Changing an antibody against a BON domain-containing protein

A single arginine is all this target has, and it sits on a helix in the middle of our story. The target is a BON domain-containing protein from Bacteroidota, possibly just one domain of it, and the binder is an antibody Fv. Every structure here is a prediction, and every effect on binding is inferred from how the modelled interface scores, with nothing measured.

The target sequence: MKGKIKIKVLEHLDKKWMNCFEGMEISYEGNNTILSGDIKDEAHLHGILNQIRDLNLKIISLNPSEK

The starting antibody: VH: EVHLQQSGPELVKPGASVKMSCKTSGYTFDDAQMHWMKQSHGKSLEWIGGIVPAYGRTTYNQKFKVRATLTVGRSSSTAYMDLRSLTSEDSAVYYCVRHQYINGYFFYVWGAGTTVTVSS VL: DIVLTQSPGSLTVSLGQRATISCRASESVTDYGDNLLHWYQQKPGQSPKLLIYRASILEFGIPARFNGSGSGTDFALTINPVEADDVATYFCQQLLTQPKTFGGGTKLEIK

Predicted complex (target, then binder):
Amino acid sequence: MKGKIKIKVLEHLDKKWMNCFEGMEISYEGNNTILSGDIKDEAHLHGILNQIRDLNLKIISLNPSEK
Amino acid sequence: EVHLQQSGPELVKPGASVKMSCKTSGYTFDDAQMHWMKQSHGKSLEWIGGIVPAYGRTTYNQKFKVRATLTVGRSSSTAYMDLRSLTSEDSAVYYCVRHQYINGYFFYVWGAGTTVTVSS
Amino acid sequence: DIVLTQSPGSLTVSLGQRATISCRASESVTDYGDNLLHWYQQKPGQSPKLLIYRASILEFGIPARFNGSGSGTDFALTINPVEADDVATYFCQQLLTQPKTFGGGTKLEIK
């Protein structure tokens, strides 16, 4: 997958986490965190997902961003 | 060059506690996760837990959560593991492992290990 | 917990031959099209070293004679040709669910 994506995570992460996730920005939807950014390739995507899993964070959804 | 320097061997009695250290260099300490692994002699590895230094987040294998505490000294770029109420089953080599992800590449660096021997 | 079963427990091969090590997971370790399984090499007296991540991707500096394959529940590490430097114990690890678990190990020897 390449291009803009949004990853929804079950938990409100402080914005100080922004630099933890390569190429991603933090926003919120209710009490959940949205990680948004440009994915270079499949390896970049799975690196982000594995980093999320290593932190014991639950991935709610992963969707392409039309923008 | 990334380097993880672990503290020296520990010989302790049952019921004691140990606090072992993992001093790091060659990367930005706050930007990577630190994980701890146990390897009993002749056996496989067990994941103990992980910590993110910059954000204070920890996660633990439930098997170890009651007795293990992961902390960091950010100014000294050092990770610590405190293990309490030791028994002979805790005799093992304990590794610190830096987990970093750059452009989708996985960069895991292991320390040389701290040997803990619990003797009656 | 996801249980990883490695086979064989030990393996003896001649220099220049092929070695194949199996790792079977009690549940699928594939998520979002990614195989969340790593392979490690541990030489005698040393700490483990990551060889292969995401089932098939070689870590930086690992020679191409190491090859990882598989998906879902069935994975393999192939070493071809086997060299003297490959005497070690090999472990698989799953990363899909916590606790992250390891296989029991496979000891490779040269005859």

Numbering runs sequentially along each chain, without a standard antibody scheme. Antibody residues are labelled heavy or light, and the rest belong to the target. At the outset, the light chain faces that arginine, Arg53, along with His46, while the heavy chain reaches from Asp54 across to Trp17. Each mutant is compared with the parent, the best design so far.

1. We begin with glutamine in place of light Tyr32 and tyrosine in place of light Asp34. Predicted binding is sharply reduced. In the parent, these CDR-L1 residues lie against the target's Leu49, Ile59 and Leu62, and against His46, respectively. A polar amide may suit that greasy patch poorly, but the mutant has no reliable pose in which to check.

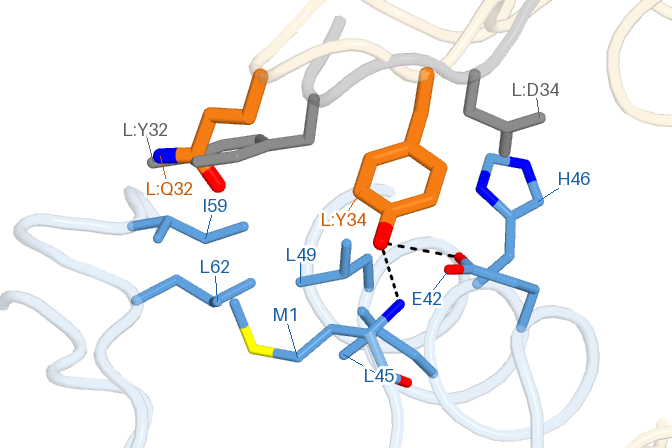
Light Tyr32 to glutamine and Asp34 to tyrosine near target His46, Leu49, Ile59 and Leu62, with old side chains gray, new ones orange and target residues blue. In every panel, a dashed line is a polar contact in that particular model; the description keeps to bonds found in a majority of the models.

2. With phenylalanine in place of heavy Tyr55 and proline in place of heavy Phe106, the mutant scores far below the parent. Tyr55, in CDR-H2, rests on Lys16 and Trp17 and hydrogen-bonds to the Lys16 backbone; Phe106, in CDR-H3, covers Asn50. Phenylalanine lacks the hydroxyl and proline could distort its loop, though no dependable structure emerges to confirm either cause.

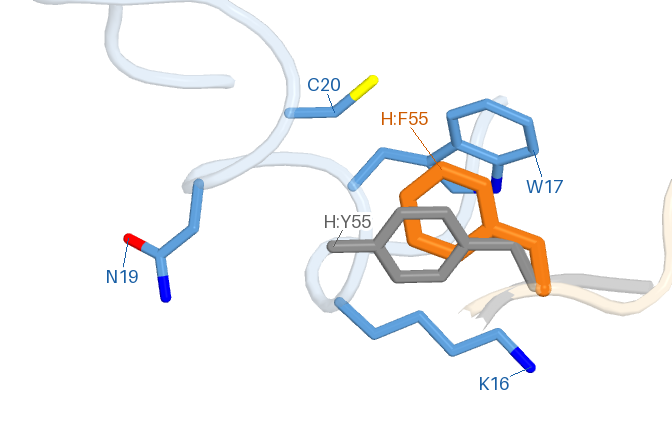
Heavy Tyr55 to phenylalanine, overlaid on the parent's pose, by target Lys16 and Trp17.

3. Next come isoleucine in place of heavy Thr59 and glutamine in place of heavy Gly104, and predicted binding is reduced. Thr59 only grazes Asp54 and Asn56, as Gly104 does Glu22, Ala43, His44 and Gly47. There may be little room for larger residues, but the mutant's placement is too uncertain to say.

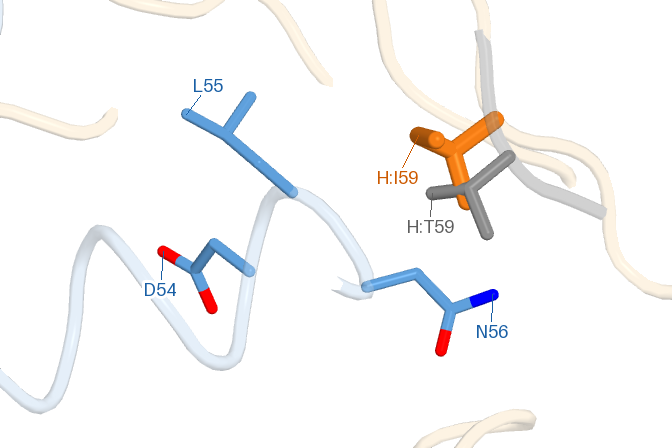
Heavy Thr59 to isoleucine, with target Asp54, Leu55 and Asn56.

4. This mutant has histidine in place of heavy Thr59, lysine in place of heavy Tyr101 and histidine in place of light Gln98. It scores below the parent. Tyr101 lies on Asn50 and Gln51 and hydrogen-bonds to Asp54, whereas lysine hardly reaches the target. Both histidines contact Asp54, but the bonds from light Gln98 to the Arg53 and Asp54 backbone disappear. The whole pose shifts, so blame is hard to assign.

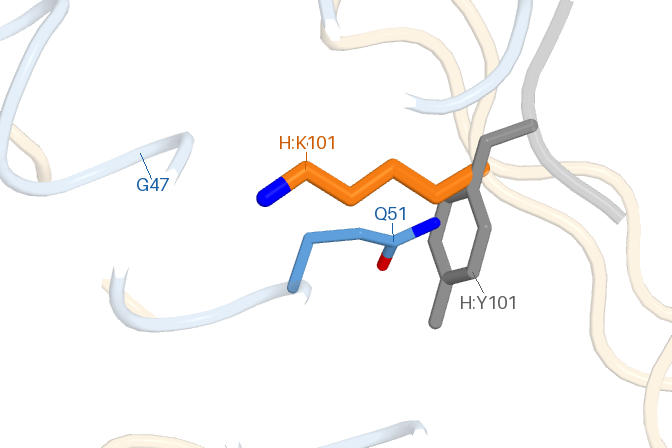
Heavy Tyr101 to lysine near target Gly47 and Gln51, with the parent overlaid on the new pose.

5. Phenylalanine in place of heavy Tyr55, now with threonine in place of light Arg54, reduces predicted binding. The ring still meets Lys16 and Trp17, but its backbone hydrogen bond is gone. In CDR-L2, the short threonine gives up arginine's contact with His46. Either loss could outweigh a new salt bridge from light Asp34 to Arg53.

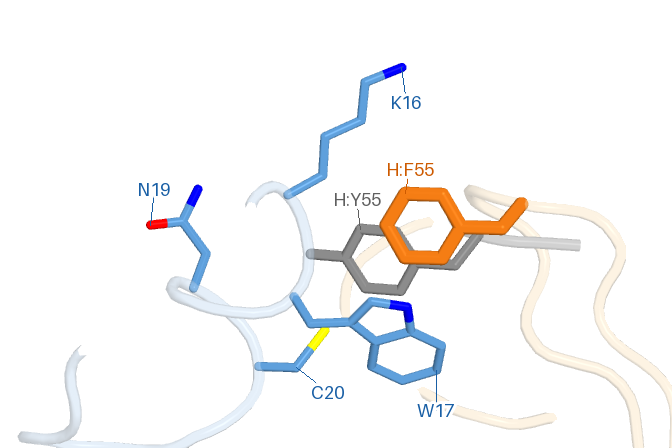
Heavy Tyr55 to phenylalanine beside target Lys16, Trp17, Asn19 and Cys20.

6. Now take phenylalanine in place of heavy Val52, tyrosine in place of heavy Ile102 and glycine in place of heavy Asn103. Predicted binding is improved, and this becomes the parent. Valine touches only Leu55, while the ring spans Trp17, Cys20, Asp54 and Leu55, and heavy Gln33 gains a hydrogen bond to Asp54. Tyr102 remains peripheral; Gly103 keeps a backbone bond to Glu22 but drops the bond to Lys40. Filling a largely hydrophobic hollow is the likeliest benefit, though it is not isolated.

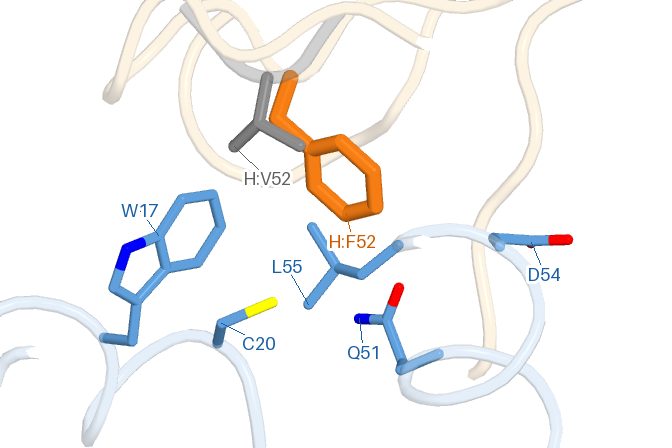
Heavy Val52 to phenylalanine among target Trp17, Cys20, Asp54 and Leu55.

7. Arginine in place of heavy Phe52 and valine in place of heavy Gly104 leave the mutant far below the parent, without a credible pose. The first puts a charge where the ring meets Trp17 and Leu55. The second adds bulk close to Ala43 and His44. Either could plausibly disrupt the fit.

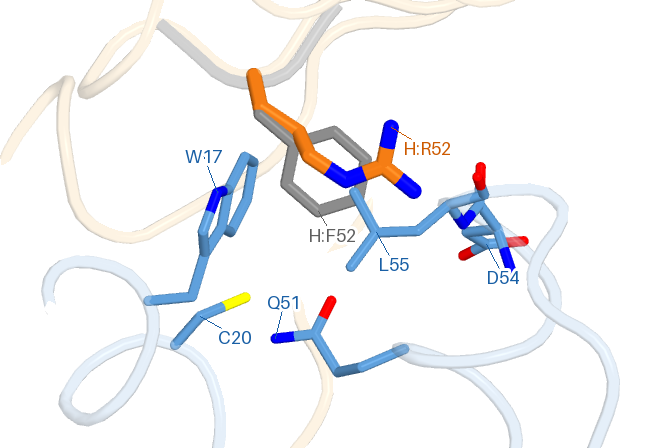
Heavy Phe52 to arginine, overlaid on the parent's pose, among target Trp17, Cys20 and Leu55.

8. With glutamate in place of light Asp31 and alanine in place of light Leu95, predicted binding is improved, and both changes carry forward. The longer acid keeps the salt bridge to Arg53, and light Asp34 now forms one too. Position 95, in CDR-L3, only brushes Arg53 either way. Flanking the arginine with acids may explain the gain.

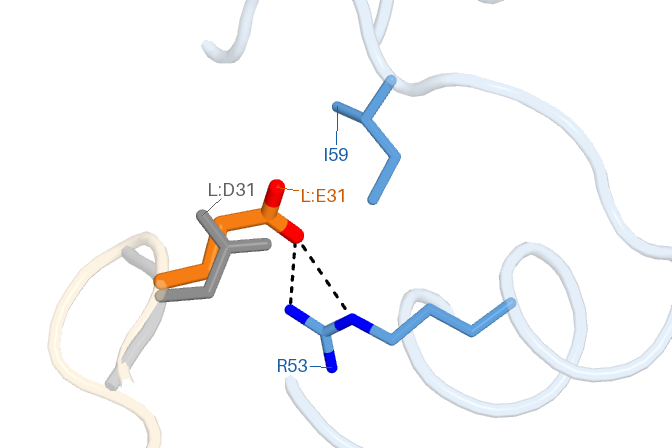
Light Asp31 to glutamate, with target Arg53 and Ile59.

9. Phenylalanine in place of light Tyr32 and asparagine in place of light Asp34 score below the parent. The ring keeps its contacts with Ile59 and Leu62, and asparagine still hydrogen-bonds to His46. What a neutral amide cannot keep is the salt bridge to Arg53, which makes the lost charge the likelier cause.

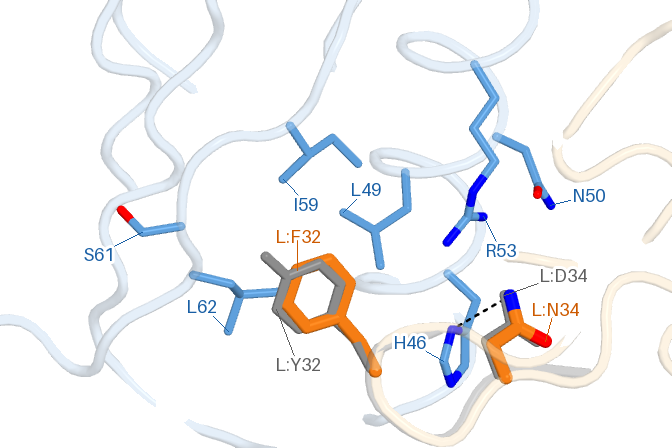
Light Tyr32 to phenylalanine and Asp34 to asparagine near target His46, Arg53, Ile59 and Leu62.

10. Here we have leucine in place of heavy Arg57, isoleucine in place of light Leu36 and arginine in place of light Gln98. Predicted binding is greatly reduced. Leucine still meets Trp17 and Leu55, but cannot replace the salt bridge to Glu11 or the bond to the Leu55 backbone. Light Arg98 trades a bond to the Asp54 backbone for one to Asn56, while light Ile36 stays on Arg53. Heavy Gln33 also lets go of Asp54, so several polar losses probably add up.

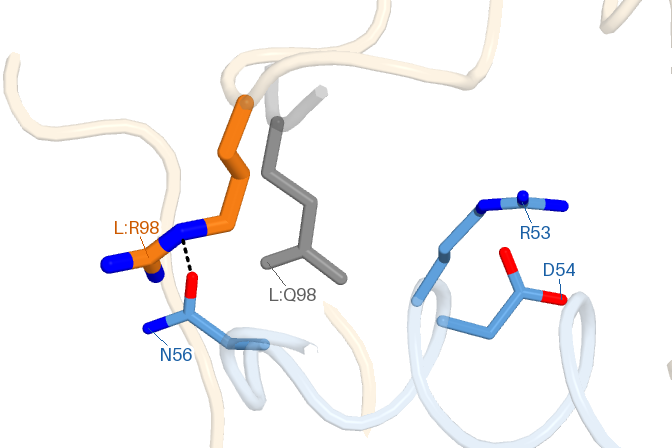
Light Gln98 to arginine beside target Arg53, Asp54 and Asn56.

11. The next mutant carries phenylalanine in place of heavy Tyr101, tyrosine in place of light Arg54 and isoleucine in place of light Leu96. It falls far below the parent. Without its hydroxyl, heavy 101 loses the Asp54 hydrogen bond and retains only Asn50. Light Tyr54 still engages His46, but light Ile96 draws back from Arg53. The hydroxyl looks important, although the other changes may share the cost.

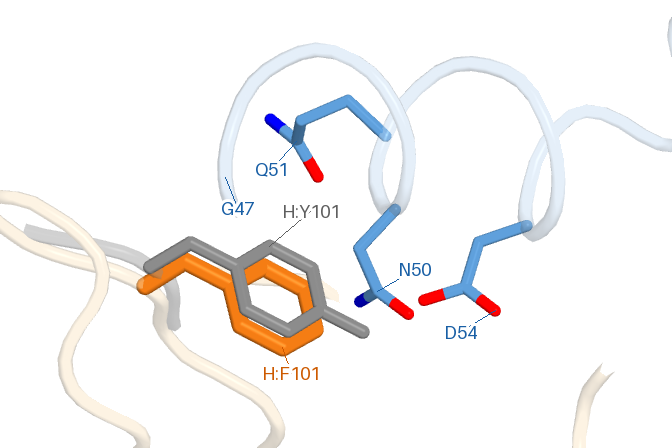
Heavy Tyr101 to phenylalanine, with target Asn50, Gln51 and Asp54.

12. Pairing phenylalanine in place of heavy Tyr55 with asparagine in place of heavy Phe106 reduces predicted binding. Position 55 loses its bond to the Lys16 backbone and its contact with Cys20, and asparagine scarcely reaches Asn50. Every mutant lacking this hydroxyl has scored below its parent, which suggests it matters, though each carries a second change.

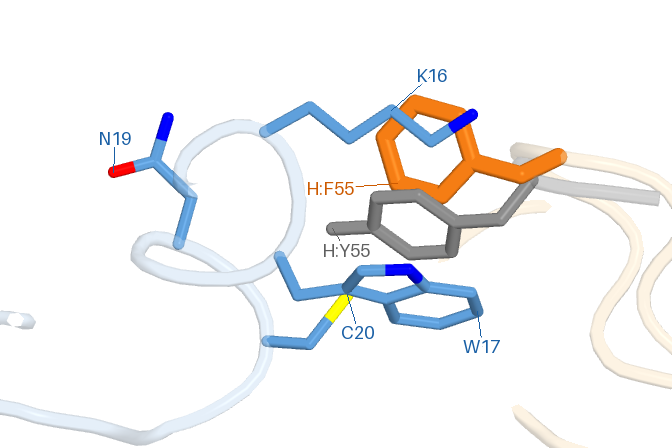
Heavy Tyr55 to phenylalanine near target Lys16, Trp17 and Cys20.

13. We try asparagine in place of heavy Gly103, serine in place of light Glu31 and arginine in place of light Lys100. Predicted binding is much reduced. Asparagine makes a backbone bond to Glu22, and arginine preserves lysine's salt bridge to Asp54. Serine, short and uncharged, forfeits the bridge to Arg53, the most evident explanation.

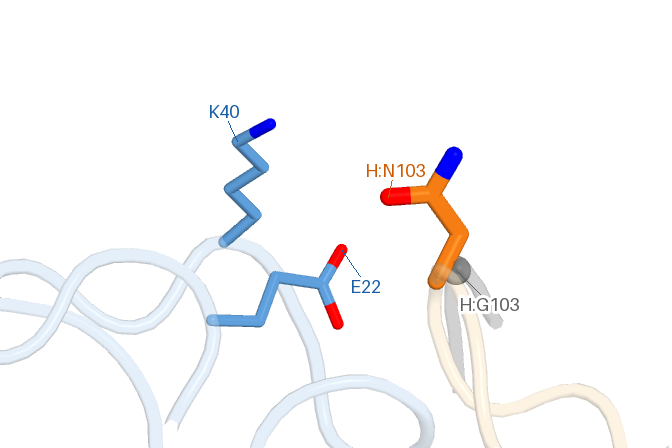
Heavy Gly103 to asparagine, with target Glu22 and Lys40.

14. Aspartate in place of heavy Gln100, with valine in place of light Leu36, scores above the parent and takes over that role. Heavy 100, in CDR-H3, has no consistent target contact before or after, and the smaller valine rests on Arg53 just as leucine does. The contacts do not explain this gain.

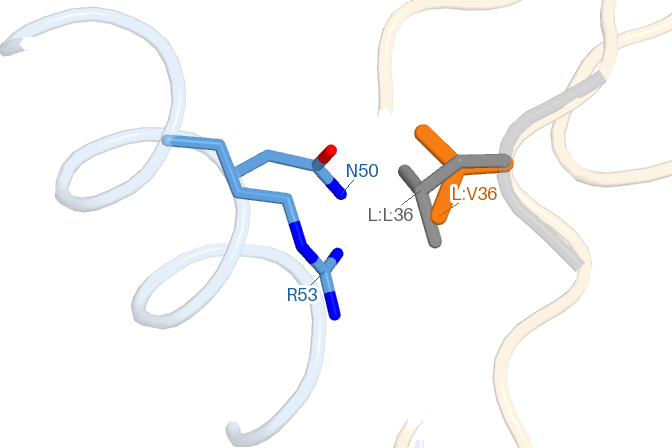
Light Leu36 to valine beside target Asn50 and Arg53.

15. Glycine in place of heavy Gln33 and glycine in place of heavy Ala54 leave predicted binding essentially unchanged, so the parent stays. Gln33, in CDR-H1, gives up hydrogen bonds to Gln51 and Asp54, while heavy 54 has no lasting contact either way. Neighbours may compensate: heavy His35 meets Asp54, and heavy Tyr55 bonds to the Cys20 backbone.

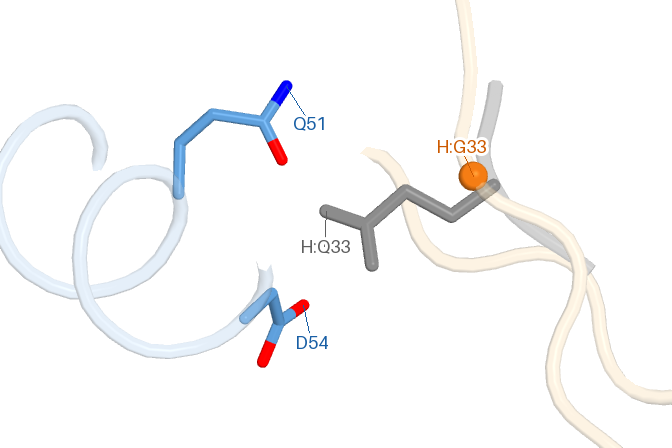
Heavy Gln33 to glycine, with target Gln51 and Asp54.

16. With lysine in place of heavy Gly103 and leucine in place of light Tyr32, the mutant scores about level with the parent and is not kept. Lysine replaces a backbone bond to Glu22 with a salt bridge, perhaps offset by repulsion from nearby Lys40. Leucine covers Leu49, Ile59 and Leu62 as tyrosine does, suggesting that this patch needs no aromatic ring.

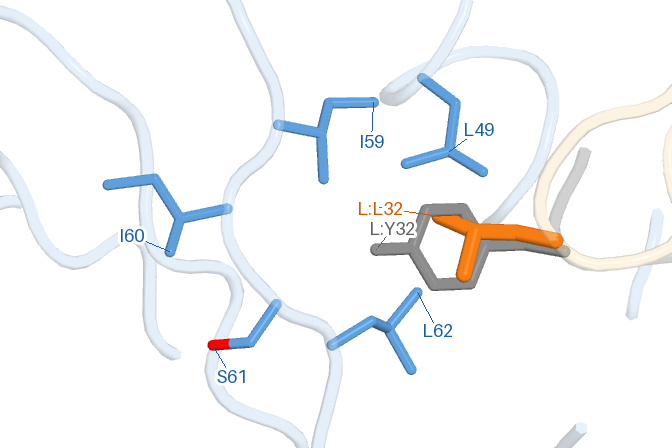
Light Tyr32 to leucine against target Leu49, Ile59 and Leu62.

The best design is therefore mutant 14, which scores far above the start and has a confidently predicted interface. It keeps heavy Phe52, Asp100, Tyr102 and Gly103, and light Glu31, Val36 and Ala95.

Its sequence: VH: EVHLQQSGPELVKPGASVKMSCKTSGYTFDDAQMHWMKQSHGKSLEWIGGIFPAYGRTTYNQKFKVRATLTVGRSSSTAYMDLRSLTSEDSAVYYCVRHDYYGGYFFYVWGAGTTVTVSS VL: DIVLTQSPGSLTVSLGQRATISCRASESVTEYGDNVLHWYQQKPGQSPKLLIYRASILEFGIPARFNGSGSGTDFALTINPVEADDVATYFCQQALTQPKTFGGGTKLEIK

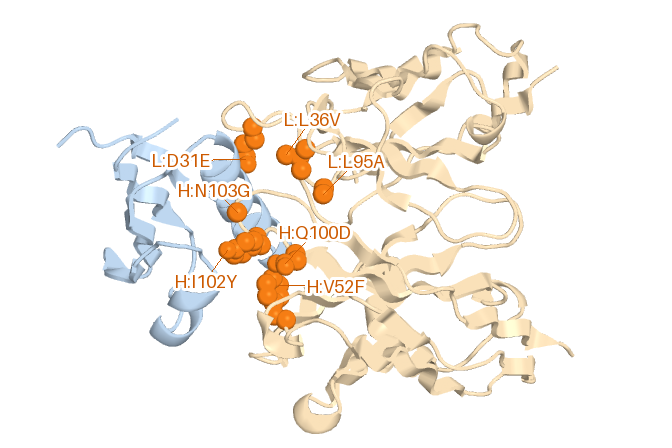
The final complex, with the target pale blue, the antibody pale orange and side chains that differ from the start as orange spheres.

So what does this target want? Bearing in mind that the changes come in groups, the predictions favor acids at light 31 and 34 around Arg53, with light Val36 and Leu96 packed against it. Around Asp54 they favor the hydroxyl of heavy Tyr101, a positive charge at light 100 and backbone bonding from light Gln98. Near Trp17 they favor an aromatic ring at heavy 52, tyrosine at heavy 55 and arginine at heavy 57 to reach Glu11. A hydrophobic side chain at light 32 suits the Leu49, Ile59 and Leu62 patch, while heavy Phe106 covers Asn50 and light Arg54 meets His46. Heavy 33 and 103 appear more forgiving. The predictions argue against neutralizing the acids, removing the heavy 55 and 101 hydroxyls, putting charged or polar groups on the hydrophobic patches, and enlarging heavy Gly104.